The target was 16S rRNA (guanine(527)-N(7))-methyltransferase RsmG, from Bacillota.

Target sequence: MTTSIFAFEFYFDFNQPISICDVGAGAGFPSIPLKIMFPQLKVTIVDSLNKRIQFLNHLASELQLQDVSFIHDRAETFGKGVYRESYDVVTARAVARLSVLSELCLPLVKKGGQFVALKSSKGEEELEEAKFAISVLGGNVTETHTFELPEDAGERQMFIIDKKRQTPKKYPRKPGTPNKTPLLEK

Starting minibinder, 65 residues: MSDEEREEQVRKIAEDLIKLAEALKAKNREVAKKFIKEIISRAVDAYDLEEEREYYLEDFEFLLQ

Here is the predicted structure of the unmutated complex.
């Protein structure tokens, strides 16, 4: 009868004070529900749209959340700042190709931490396309988790990408460049 | 929407998020699904986030797995 709540719990002990950075999660989903369920998590959300950050600050005040940080910034700029390579887990969802998400996220992951990519259909094609970027950025794909959403909503994939090496200092490139010229095979 | 109306919507979202967390802990998928839909609808309306609706639904689906 017991069903798994979500794939994150399968790989991470959320009863530990794990630091999580969620890139582009404007309304705070799923990071805020996770924070409520697992109060020891340290959650950072980075988003370039100010009204999403306003919403998150208002929500966290109502919920009296501790150890949350909502950053109004571009991921490319944030990844060159003081929090570079400082997070245990970095997550992003299907707002760009995986190669682009990897350049935005891997620079934020500490060595020994993970980048978790949440993808819909075509995840295998995106993964193959992104292998070059992931390798250059210091990552290695170690797990692929596939699950089917209820009610014929389709398949989803979660990729676990271990941070094995430091990301070269030139990455992430200037804001806009990763999306405009993705880091693909030379 | 006025500032007062937005504050009330956020308060309702916060209340529903607590209930969602309780439903997730209890592994009550149907109750969790209900609150997810209500939360997203209010957030989209209160902060003019309509283009984000489907992405948020996808994000929440990982909580139901």
């Amino acid at each position: 009868m017991t069903t798994s709540i979500f794939a994150f719990e399968f790989y991470f002990d959320f009863n530990q004070p794990i630091s999580i950075c969620d890139v582009g999660a404007g309304a705070g989903f799923p990071s805020i529900p996770l924070k409520i369920m697992f109060p020891q998590l340290k959650v950072t959300i980075v988003d370039s749209l100010n009204k999403r950050i306003q919403f998150l600050n208002h929500l966290a005040s109502e919920l009296q959340l501790q150890d949350v940080s909502f950053i109004h910034d571009r991921a490319e700029t944030f990844g060159k700042g003081v929090y570079r390579e400082s997070y245990d887990v970095v997550t992003a969802r299907a707002v760009a190709r995986l190669s682009v998400l990897s350049e935005l996220c891997l620079p934020l992951v500490k060595k020994g931490g993970q980048f978790v990519a949440l993808k819909s259909s075509k995840g295998e094609e995106e993964l193959e396309e992104a292998k070059f970027a992931i390798s250059v950025l210091g990552g290695n794909v170690t797990e692929t988790h596939t699950f089917e959403l209820p009610e014929d909503a389709g398949e989803r994939q979660m990729f676990i990408i271990d941070k094995k090496r430091q990301t070269p200092k030139k990455y992430p490139r200037k804001p806009g460049t990763p999306n405009k010229t993705p880091l693909l095979e030379k | 929407m006025s500032d007062e109306e937005r504050e009330e919507q956020v308060r309702k979202i916060a209340e529903d998020l607590i209930k969602l967390a309780e439903a997730l802990k209890a592994k009550n998928r149907e109750v969790a699904k209900k609150f997810i839909k209500e939360i997203i609808s209010r957030a989209v309306d209160a902060y003019d986030l309509e283009e984000e609706r489907e992405y948020y639904l996808e994000d929440f689906e990982f909580l139901l797995q």

Every structure and outcome here was computed, not measured.

After I40L, in helix 2 of the binder, the predicted affinity for the target was about the same. I40 had rested against target F29, whereas leucine found no steady partner, and binder K27 picked up target I5. The contact with F29 seemed dispensable at this position. The starting design remained the current lead.

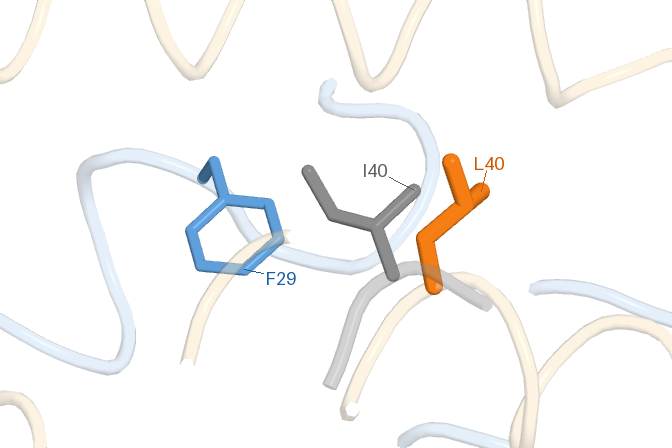
I40L beside target F29, with the old side chain in gray, the new one in orange and target residues in blue. Each close-up shows one of several predicted models, with close polar atoms joined by dashes; the description keeps to bonds found in a majority of the models.

The double mutant L24V/E58Y, modelled against the target, lost affinity. In helix 1, V24 kept target M37 and added I5 and F6, but binder A21 and K25 came off target I36 and M37. In helix 3, Y58 lay against target S120 and R156, without the salt bridge that E58 had made to R156. Losing that charge pair was a plausible cost, though neither mutation was tested alone.

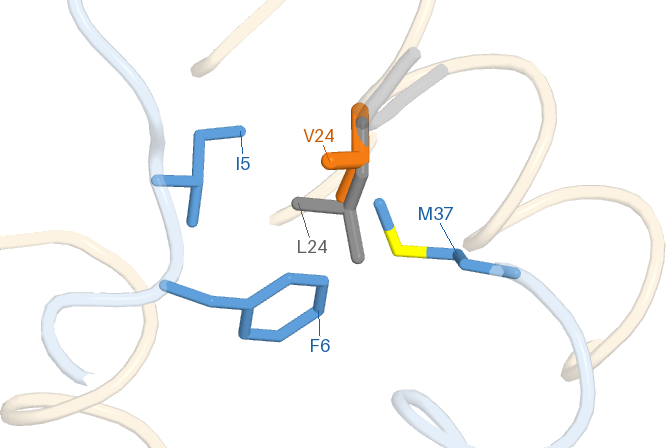
L24V with target I5, F6 and M37.

The L17N mutant showed better predicted binding. L17, in helix 1, had packed against target P33 and L59, while asparagine only grazed the hydrophobic patch around them. Binder I13 gained target L59, and binder L20 and I36 gained target F29, although other contacts, including binder V10 with target L59, dropped out. A polar residue would not normally suit this patch, so the benefit may have come from letting its neighbours settle differently. This mutant became the current lead.

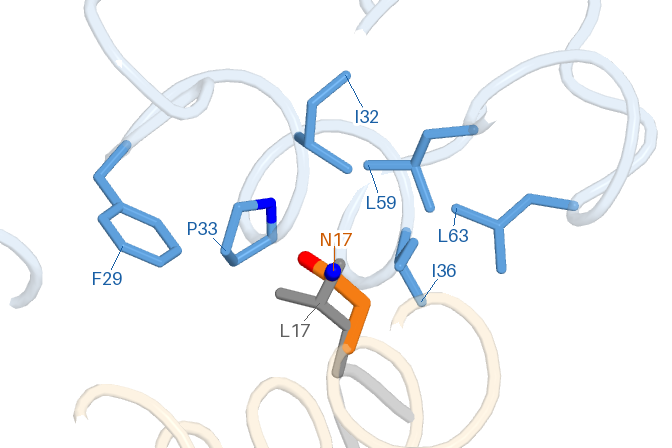
L17N among target F29, I32, P33, I36, L59 and L63.

After E7D and Y56F together, the predicted affinity was higher. In helix 1, the shorter D7 kept the hydrogen bond to target H58 and no longer held a negative charge close to target E62. In helix 3, F56 stayed on target G26 and A27 and added R52, while binder V10 regained target L59. Relief of repulsion and removal of the hydroxyl could each have helped. Both mutations were carried forward.

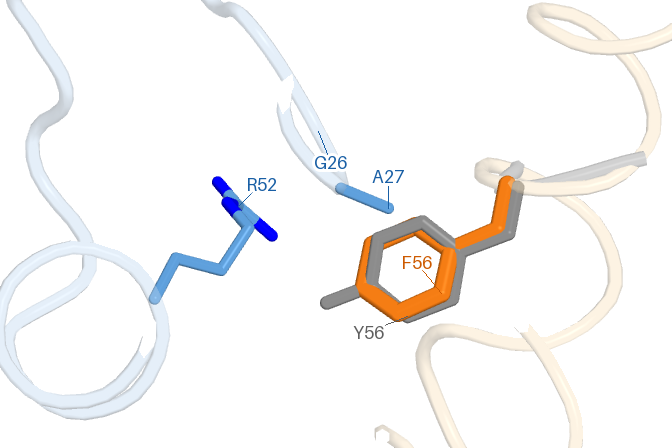
Y56F with target G26, A27 and R52.

Mutant L63I gave essentially no change in computed affinity. Near the end of helix 3, isoleucine covered target I5, F29 and P30 just as leucine had, and added backbone hydrogen bonds with target S4 and I5. Either aliphatic side chain appeared to serve this nonpolar surface, and the current lead kept leucine.

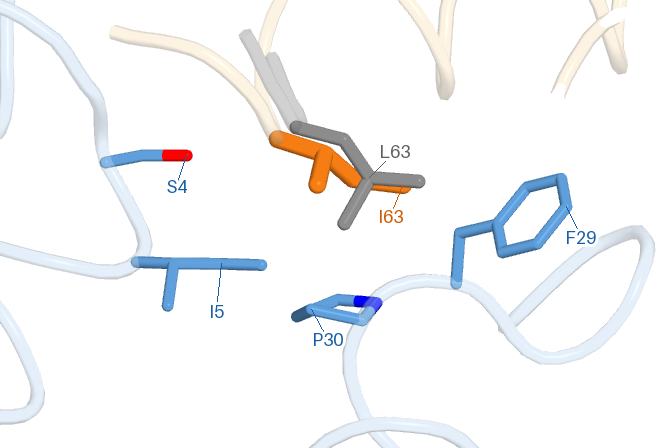
L63I with target S4, I5, F29 and P30.

The I13W/L24Y mutant showed far poorer predicted binding. In the current lead, I13 sat on target F55 and L59, and L24 on target I5 and F6. With both helix 1 residues enlarged to aromatics, the binder could not be placed reliably, so there were no new contacts to interpret. Crowding was a reasonable guess, and the pair was dropped.

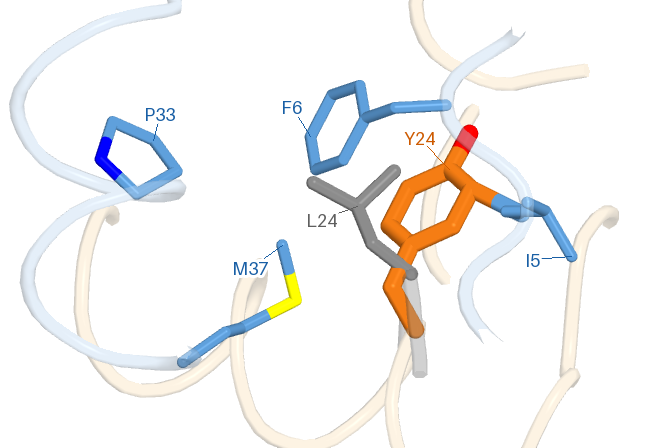
L24Y with target I5, F6, P33 and M37.

After I36E, in helix 2, the expected affinity was about the same. Glutamate still leaned on target F29, presumably through its methylene groups. Contacts shifted along helix 3, where binder Y55 gained target R93 and binder F56 lost target R52. The charge seemed tolerated, but the mutation was not kept.

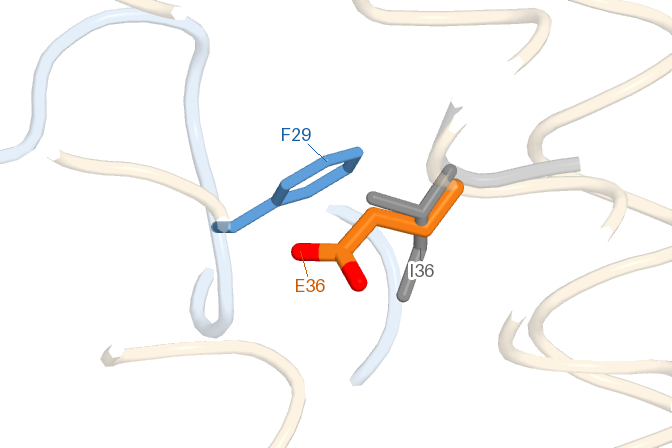
Binder I36E next to target F29.

Mutant Q65E, modelled against the target, gave about the same affinity. At the binder's C-terminus, glutamine had made backbone hydrogen bonds with target S4 and rested on target F147 and L149. Glutamate only brushed target L149 and A153, while binder R29 reached target M1. The terminal contacts apparently mattered little, and Q65 stayed.

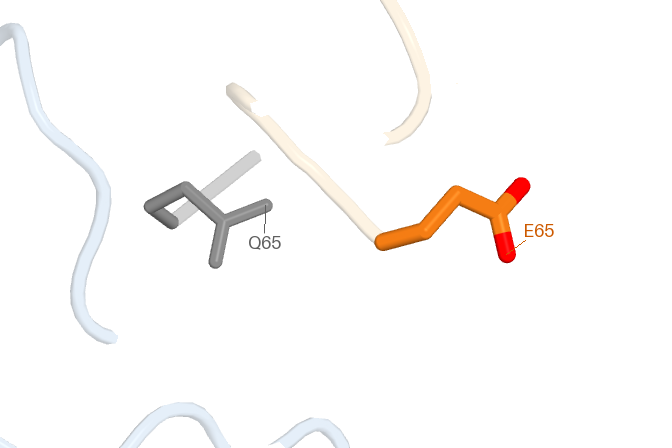
Q65E, with the old binder laid onto the new pose and no target residue near enough to draw.

The I13L/A21L mutant showed far poorer predicted binding. L13 touched the same target F55 and L59 as isoleucine. Further along helix 1, L21 added target P33 to alanine's partners, I36 and M37, but binder V10, L20 and I36 lost target L59, P33 and F29, respectively. The bulk at 21 may have propped the helices away from the surface, although the altered shape at 13 could also have mattered. Neither was retained.

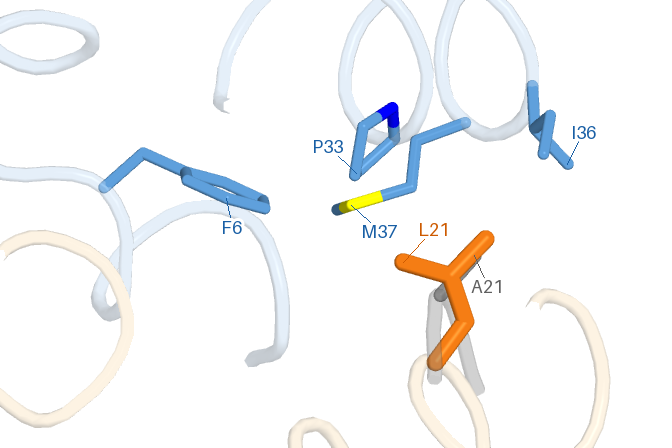
A21L with target F6, P33, I36 and M37.

After I13V and E52D, the computed affinity was higher. Valine still covered target F55 and L59. In helix 3, D52 kept the salt bridge to target R52 but gave up glutamate's contact with target L49. Elsewhere, binder L24 and D59 gained packing against target M37 and R93, while a few other contacts lapsed. Shorter side chains with the same chemistry may have fitted more comfortably, though their contributions could not be separated. Both entered the current lead.

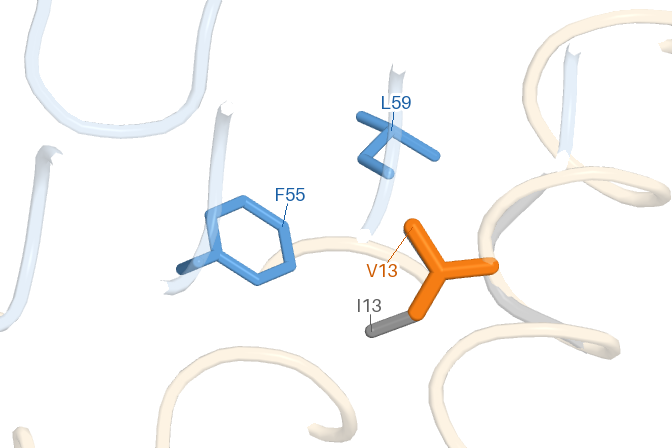
I13V with target F55 and L59.

Mutant K27G gave no real change in predicted affinity. In the loop after helix 1, lysine had only skimmed target T3 and I5, and glycine was similarly marginal against target M1. There seemed to be little to lose here, and the current lead kept K27.

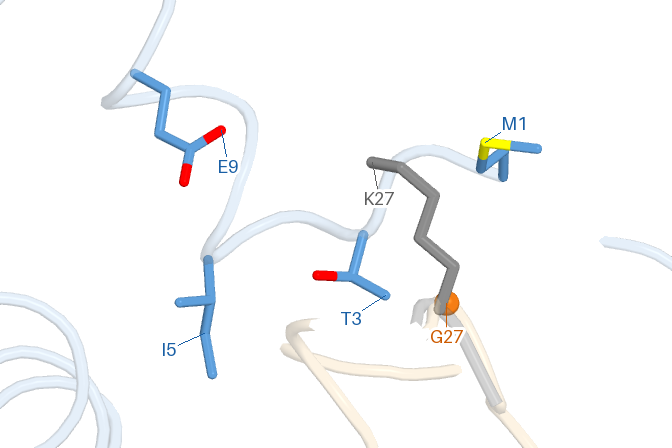
K27G with target M1, T3, I5 and E9.

The K33Y/D52E mutant showed poorer modelled binding. In helix 2, Y33 lay against target E151, which lysine had scarcely reached. E52 kept the salt bridge to target R52 and regained target L49, but binder F62 lost target S120 and R156. Undoing E52D may have been the cost, as may removing a positive charge near target E151. Both mutations were discarded.

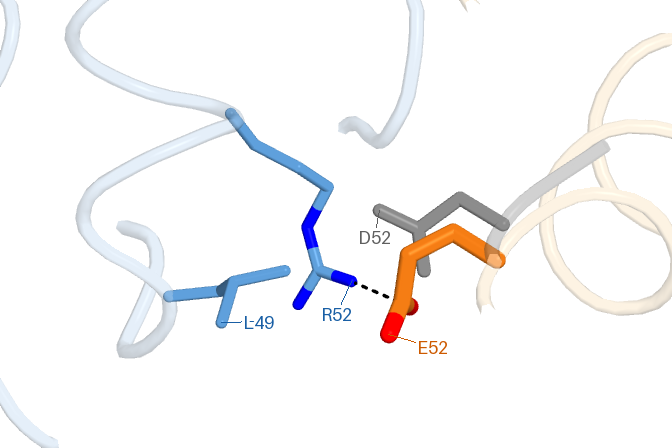
Binder D52E with target L49 and R52.

After K33N and Q65E, the expected affinity was about the same. N33 had no lasting target partner, and E65 rested on target L149 in place of glutamine's contacts with target T3, I5 and F147. This suggested that losing the lysine was not enough to explain the previous result. Neither mutation was kept.

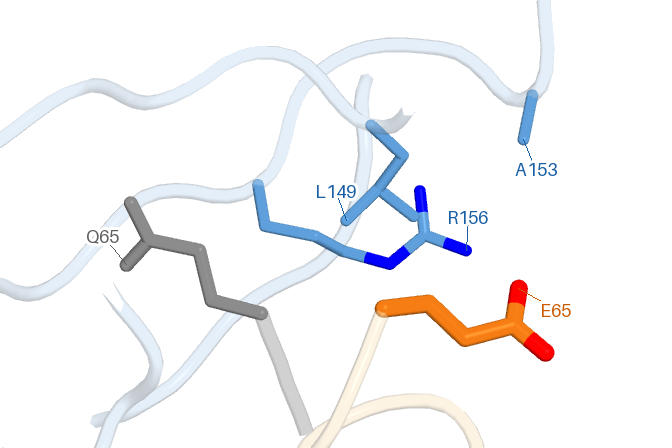
Q65E with target L149, A153 and R156, the old binder laid onto the new pose.

Mutant F60G, modelled against the target, gained affinity. In the current lead, this helix 3 phenylalanine had no consistent target contact, and glycine only grazed target F29. Elsewhere, binder R29 gained a hydrogen bond to the backbone of target E148, binder E58 a salt bridge to target R93, and binder E61 a contact with target L149, while binder F62 lost target S120. Removing the ring may have let the helices reseat. G60 was carried forward.

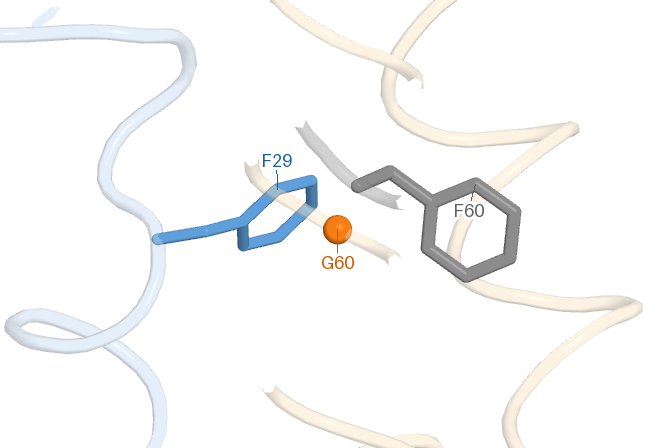
F60G beside target F29.

The N17S mutant showed essentially unchanged predicted binding. N17 had by now settled against target I36, whereas serine made only glancing contact with target I36, L59 and L63. Either small polar residue seemed acceptable, and asparagine stayed.

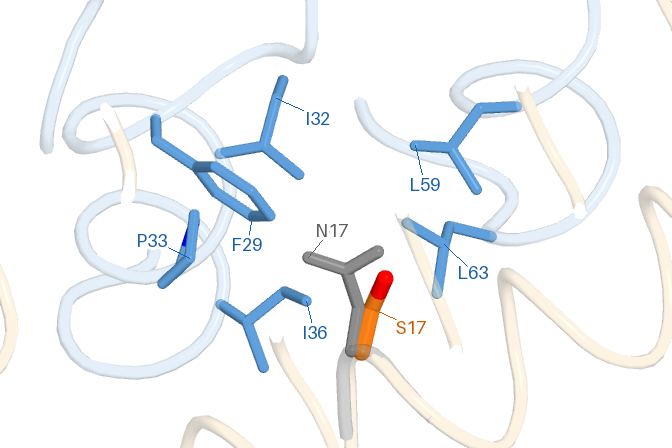
N17S among target F29, I32, P33, I36, L59 and L63.

After D7Y and G60L, the predicted affinity was lower. Y7 lost aspartate's hydrogen bond to target H58, and L60 found no stable partner. The links from binder R29, K33 and E58 to target E148, E151 and R93, respectively, also disappeared. Refilling position 60 may have reversed the benefit of glycine, although the lost bond at 7 was also a candidate. Neither was retained.

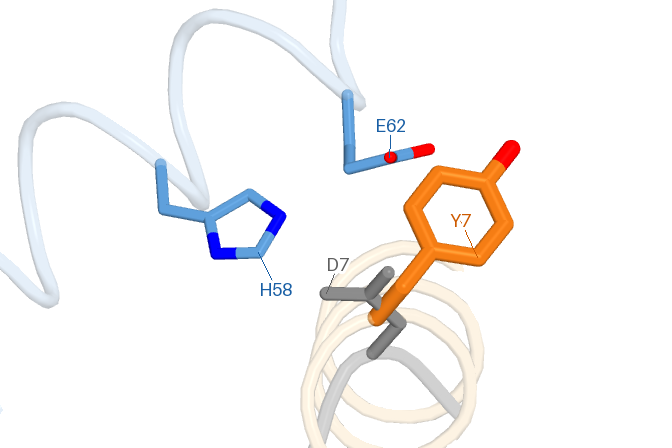
D7Y with target H58 and E62.

The best design overall carried E7D, I13V, L17N, E52D, Y56F and F60G. Its interface was modelled with confidence, and its predicted binding was far better than that of the starting design.

Final sequence: MSDEERDEQVRKVAEDNIKLAEALKAKNREVAKKFIKEIISRAVDAYDLEEDREYFLEDGEFLLQ

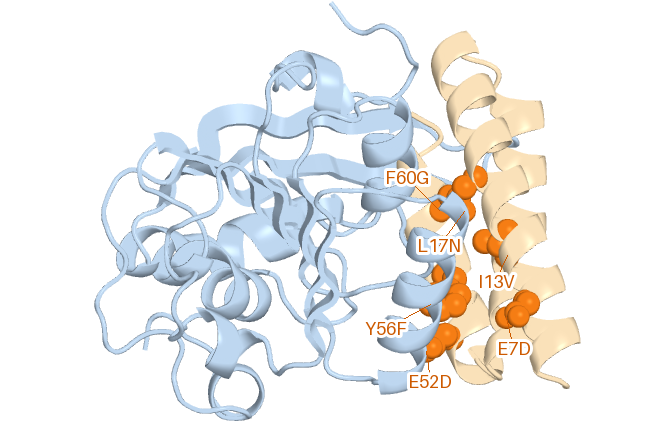
The final complex, with the target in pale blue, the binder in pale orange and side chains that differ from the start as orange spheres.

The predictions favored a nonpolar binder face with modestly sized side chains on helix 1: V10 and V13 against target L59, L20 against target F29 and P33, A21 against target I36, and L24 against target M37. On helix 3, they favored F56 over target G26 and A27, and accepted leucine or isoleucine at 63 on target F29 and P30. Binder Y47 and F62 also made broad contacts, but were never varied. Around this face, the preferred designs used acids: D7 to hydrogen-bond with target H58, D48 and D52 to pair with target K51 and R52, and E58 and D59 to pair with target R93.

The clearest predicted preferences, each isolated by a single mutation, were a small polar residue at 17 and glycine at 60. Positions 27, 36, 40 and 65 tolerated the substitutions tried. The predictions argued against aromatics at 13 and 24, added bulk at 21 or 60, and tyrosine in place of the acids at 7 and 58, though each of those warnings came from a double mutant.